Engineer: This site on a PhoU domain-containing protein mixes hydrophobic helical surface with acidic and basic side chains, so a binder has to cover nonpolar patches while accommodating nearby charges. The starting design is a 70-residue minibinder.

Target: MNDIDLSEKHDLSIAIMNLVNLEEHLAFTAMKTKKEEYLHVQASIRKMRVRLLKKLVKNTEGELWCISKHLLATTMRLIESSTKYIEKDPKQAKELIEDAYDVYTLFWFLQQDERINKRNS

Starting binder: QSAFDLSPRQFELFVEIMLEFLDALDSGEAAEFLSRLRRRAARVPDPEERRNFQVFVRAMTFAYEHMRRQ

Here is the predicted structure of the unmutated complex.
Amino acid sequence: MNDIDLSEKHDLSIAIMNLVNLEEHLAFTAMKTKKEEYLHVQASIRKMRVRLLKKLVKNTEGELWCISKHLLATTMRLIESSTKYIEKDPKQAKELIEDAYDVYTLFWFLQQDERINKRNS
Amino acid sequence: QSAFDLSPRQFELFVEIMLEFLDALDSGEAAEFLSRLRRRAARVPDPEERRNFQVFVRAMTFAYEHMRRQ
């Protein structure tokens, strides 16, 4: 049953974005420090992120799963990029936030239609 | 402002395009598919439909480029 309300779905998608970002950060931290414990934390974060993403993305096989994760990751990257322009180029900051919204909207577009969700890949 | 305020006709078109894009990802042809799709979107006569189509293609391209970096 797929009856998570829209407010909960938005909150969950934001949590997933943050977890993917943390996974990437932990990978770089492990490389820089050569400390194996960061990889153990990363693996735990990945398990949580996979479990949460399954609540939003029905088809866990193939390219839909992969692109859906990357749409959320890209949304967060664009939001973070925009913060660097707020003072020096507010017009560019606004354009990056609009790009982030467009990418986020595409993520939800992919989840709406059963033909996309039922595709074998 | 909403990115996708689609007519029913354009909604159906975008579903078909997404299914084709997933096939292109599967076959390793996504970059060429996106290139052709970008040219197709630019030729749409109606300004609002063209804008929606170009936004759709741009969002797909952002995600594809992120996938390539991983």

Analyst: The binder meets the site mainly through helices 1 and 3. All structures and outcomes here come from computation, not from experiment. Each variant mutates the best binder so far, the reference, and is compared with it.

Engineer: Binder H66, in helix 3, lies against target H70 and hydrogen-bonds to it. Is the H66R variant predicted to be the better binder?

Analyst: No, it is predicted to be worse. It has no reliable bound structure, but the longer, charged arginine probably cannot reproduce histidine's close fit.

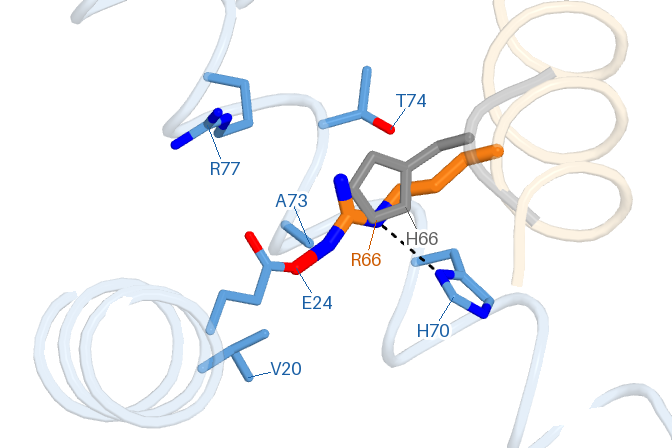
H66R near target E24, H70, T74 and R77, with the old side chain gray, the new one orange and target residues blue. Throughout, dashed lines are the polar contacts of just the one model drawn; the description keeps to bonds found in a majority of the models.

Engineer: Binder L25, in helix 1, rests against target E63. Does L25P tend to improve or spoil binding?

Analyst: It spoils predicted binding badly, and the binder's placement becomes uncertain. Proline lacks the backbone NH that a helix needs, so it likely distorts helix 1.

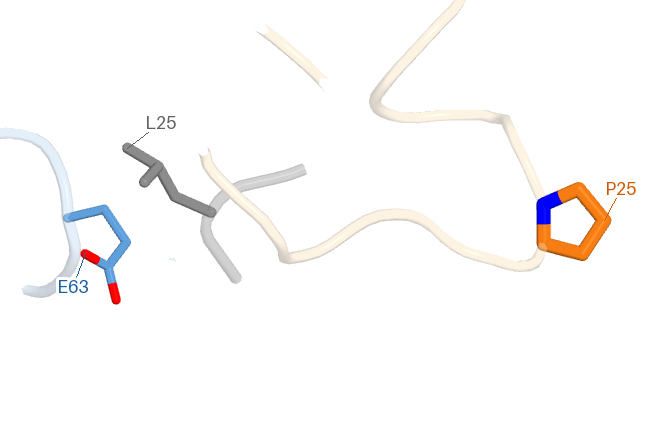
L25P laid onto the reference's pose, beside target E63.

Engineer: F4, in the binder's opening loop, touches target T105 and L106. Is F4Y worth pursuing?

Analyst: Not for binding, which is predicted to be about unchanged. Tyrosine keeps the contact with target T105 but loses L106, suggesting some latitude in how this ring sits.

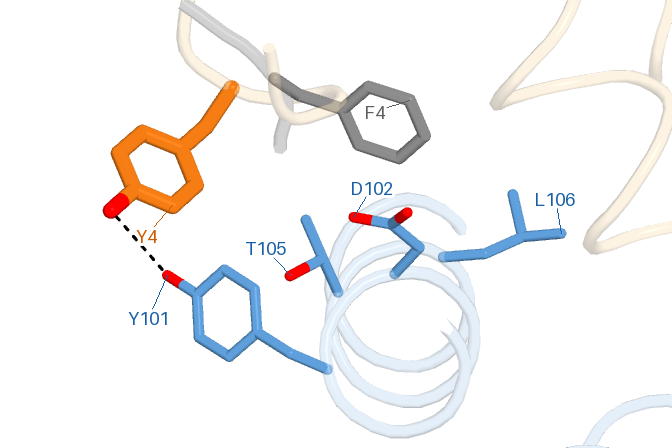
F4Y with target Y101, D102, T105 and L106.

Engineer: Binder F62, in helix 3, contacts target T74, L78, D99 and V103. What happens to affinity with F62L?

Analyst: Predicted affinity rises, and this becomes the reference. Leucine keeps only target D99 and V103. Meanwhile binder H66 gains target T74, and binder L19 loses target R115. The smaller side chain may let helix 3 settle more comfortably.

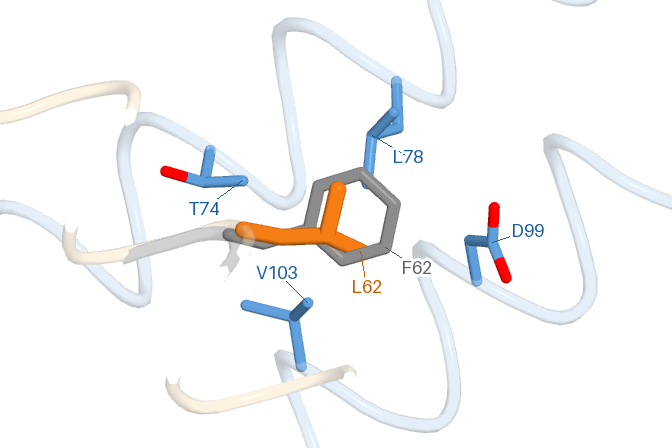
F62L with target T74, L78, D99 and V103.

Engineer: Binder D23, in helix 1, forms a salt bridge with target R119. Were the binder to carry D23W, how would it fare?

Analyst: Far worse than the reference, by prediction, with no dependable binding geometry. A neutral indole cannot replace the charge pairing, which may hold this end of the helix in place.

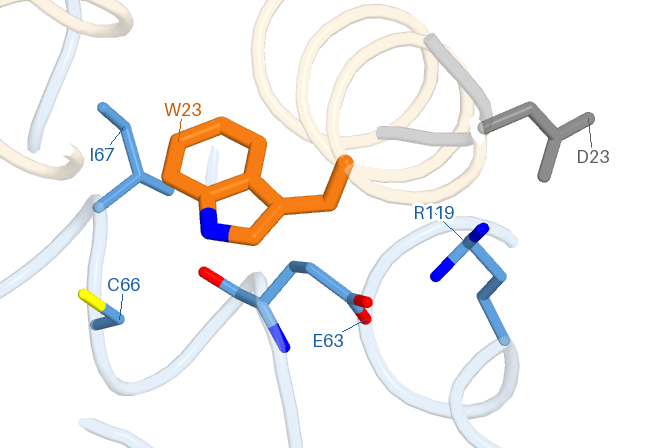
D23W laid onto the reference's pose, near target E63, C66, I67 and R119.

Engineer: Binder F4 now touches target T105, L106 and F109, while binder M67, in helix 3, lies against target C66, I67 and H70. Do F4L and M67Y together push affinity up or down?

Analyst: Sharply down in the predictions, which leave the new contacts unresolved. A rigid tyrosine may not fit where methionine bends, or leucine may cover too little of the loop's patch. The two effects cannot be separated.

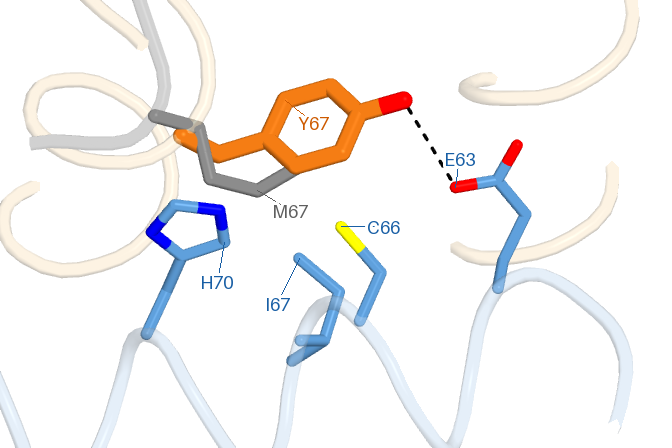
M67Y with target E63, C66, I67 and H70.

Engineer: Binder F21, in helix 1, grazes target I67, and binder A59, in helix 3, sits against target V103 and L106. Is the variant with F21L and A59M predicted to bind better?

Analyst: No, it is predicted to be far worse, and no convincing complex emerges. Methionine could crowd a spot sized for alanine, though losing the phenylalanine could also loosen the binder's own core.

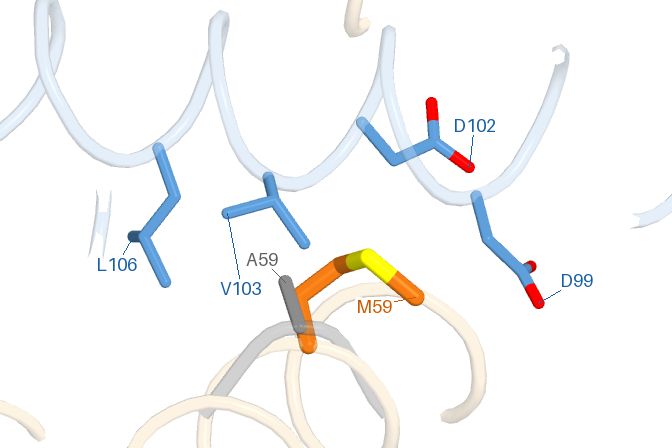
A59M with target D99, D102, V103 and L106.

Engineer: Back at binder L25, which leans on target E63, does L25Y improve binding or spoil it?

Analyst: It is expected to spoil it severely. Tyrosine still reaches target E63, but binder L22 no longer does. The larger ring seems to keep its own contact at its neighbour's expense.

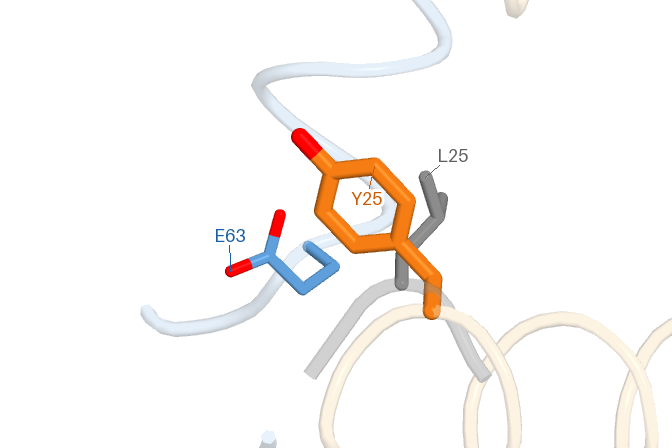
L25Y beside target E63.

Engineer: Binder F11, in helix 1, touches target F109 and D113, and binder K or R could each pair with an acid at position 58 in helix 3, where R58 bridges to target D99. Is F11Y with R58K worth pursuing?

Analyst: Yes, it is predicted to bind better, and both mutations join the reference. Tyrosine keeps the ring contacts and adds a hydrogen bond to target D113, while lysine preserves the salt bridge. The new bond is a plausible cause, but neither mutation is tested alone.

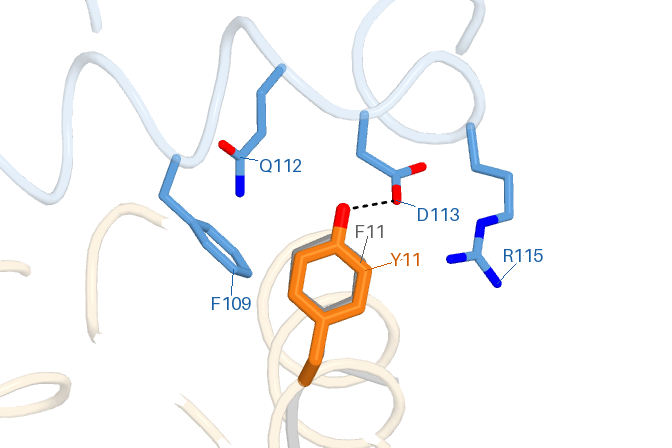
F11Y with target F109, Q112, D113 and R115.

Engineer: Binder L62 contacts target D99 and V103. What happens to affinity when L62Y is introduced?

Analyst: Computed affinity holds steady, so leucine stays. Tyrosine regains target T74 and L78 and hydrogen-bonds to D99. Since phenylalanine ranks below leucine, the hydroxyl may be offsetting a cost of fitting a ring here.

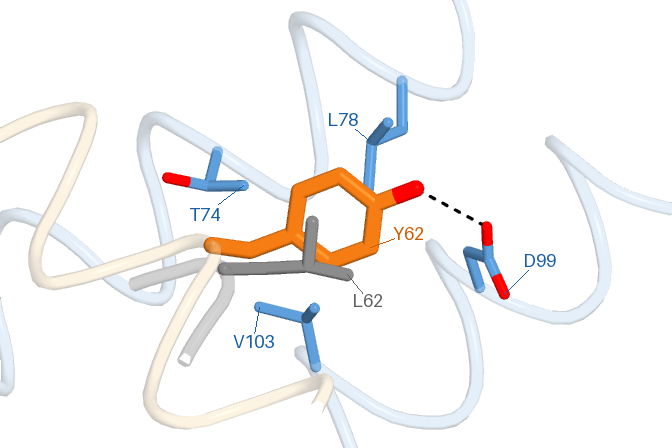
L62Y with target T74, L78, D99 and V103.

Engineer: In this reference, binder F4 rests on target T105 and L106, while binder H66 hydrogen-bonds to target H70 and touches T74. How would a variant with F4Q and H66Q fare?

Analyst: Likely worse than the reference, according to the predictions. Binder Q4 finds no lasting contact, and binder Q66 touches target H70 without the hydrogen bond. Either loss could account for the decline.

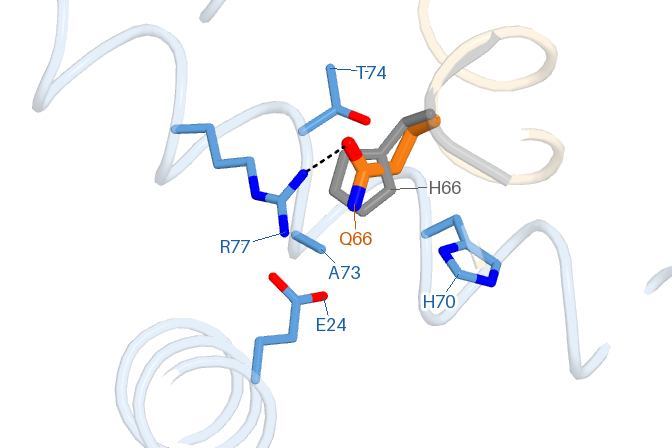
H66Q with target E24, H70, A73, T74 and R77.

Engineer: Binder A63, in helix 3, nestles against target I67 and L71. Does A63Q push affinity up or down?

Analyst: Modelled affinity goes far down. Glutamine keeps both contacts, and it and binder H66 now press on target H70. Over in helix 1, however, binder L22 loses target E63 and its backbone hydrogen bond to target R119. Extra bulk on one helix probably levers the other out of position.

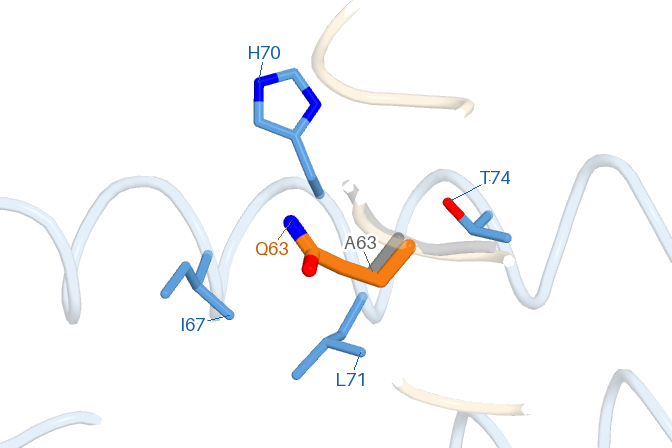
A63Q with target I67, H70, L71 and T74.

Engineer: Binder L25 touches target E63. Its helix 1 neighbour D26 sits near that same acid and forms a salt bridge with target R119. Is the variant with L25N and D26N predicted to be better?

Analyst: No, far worse in prediction. Binder N25 hydrogen-bonds to target E63, and binder N26 touches target S121, but the salt bridge is gone. Binder L22 also loses its backbone bond to target R119, and binder A63 loses target I67. The new polar contact apparently cannot make up for this, though each mutation's share is unknown.

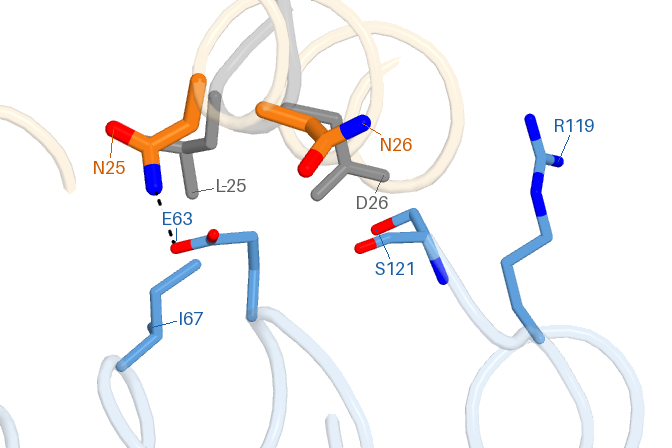
L25N and D26N with target E63, I67, R119 and S121.

Engineer: Binder V55, in helix 3, presses against target D102. Does V55A tend to help or harm binding?

Analyst: It helps predicted binding and is carried forward. Alanine only brushes target D102, so the contacts do not explain the gain. Removing a branched hydrophobic side chain from beside an acid may relieve an awkward fit.

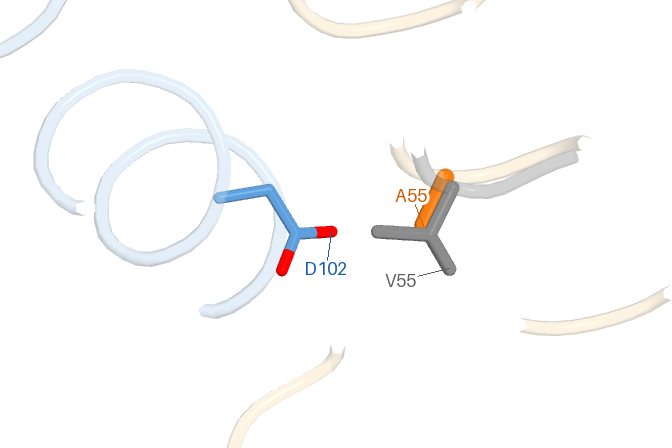
V55A beside target D102.

Engineer: Binder D26 still pairs with target R119 while lying close to the like charge of target E63. Is D26W worth pursuing?

Analyst: Not for binding; the prediction is about the same, and aspartate stays. Tryptophan skims target E63, and both the salt bridge and binder L22's backbone bond to target R119 disappear. Relief of the charge repulsion may balance those losses.

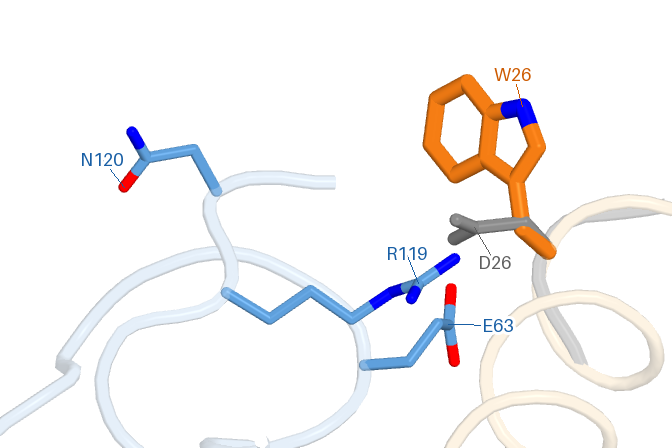
D26W with target E63, R119 and N120.

Engineer: Binder A55 makes only glancing contact with target D102. What happens to affinity with A55D?

Analyst: Predicted affinity holds steady, so alanine remains. Aspartate puts a like charge near target D102, but binder M18 gains target L106, and binder H66 gains a hydrogen bond to target R77. These effects may cancel.

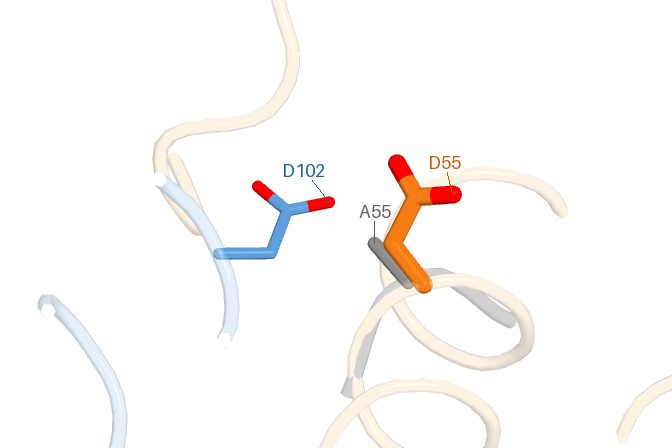
A55D beside target D102.

Engineer: Which design ranks best overall?

Analyst: The one carrying F11Y, V55A, R58K and F62L. It is predicted to bind far better than the start, and its interface is modelled with confidence.

Final binder: QSAFDLSPRQYELFVEIMLEFLDALDSGEAAEFLSRLRRRAARVPDPEERRNFQAFVKAMTLAYEHMRRQ

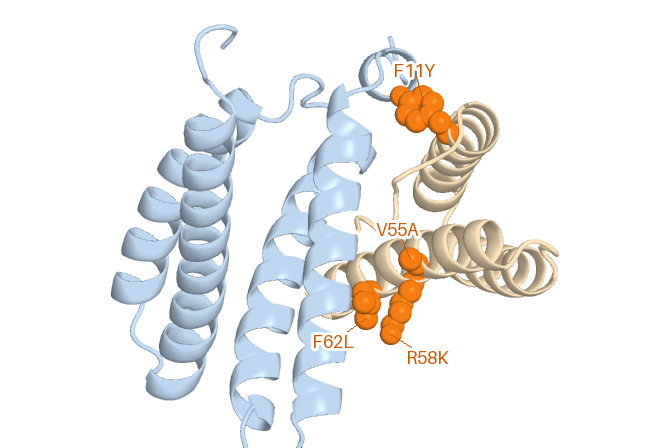
The whole final complex, with the target pale blue, the binder pale orange and the side chains that differ from the start as orange spheres.

Engineer: What does this target want from a binder?

Analyst: On binder helix 1, the predictions favor a nonpolar face, with F14, V15, M18 and L19 covering target F109, L110 and I116. Polar partners border it: binder Y11 for target D113, binder E12 for target R115, and binder D23 for target R119. Binder L22 and L25 sit against target E63, and leucine at 25 outranks every alternative tried.

On helix 3, they favor alanine at 63 and probably at 59, a short side chain at 55, and leucine or tyrosine at 62. The best design also keeps a positive charge at 58 for target D99, and binder H66 and M67 against target H70. In the opening loop, either phenylalanine or tyrosine serves at 4.

They disfavor proline or tyrosine at 25, tryptophan in place of the acid at 23, glutamine at 63 and arginine at 66. Binder position 26 seems more forgiving. An added contact is of little use if the bulk that supplies it pulls other residues off the target.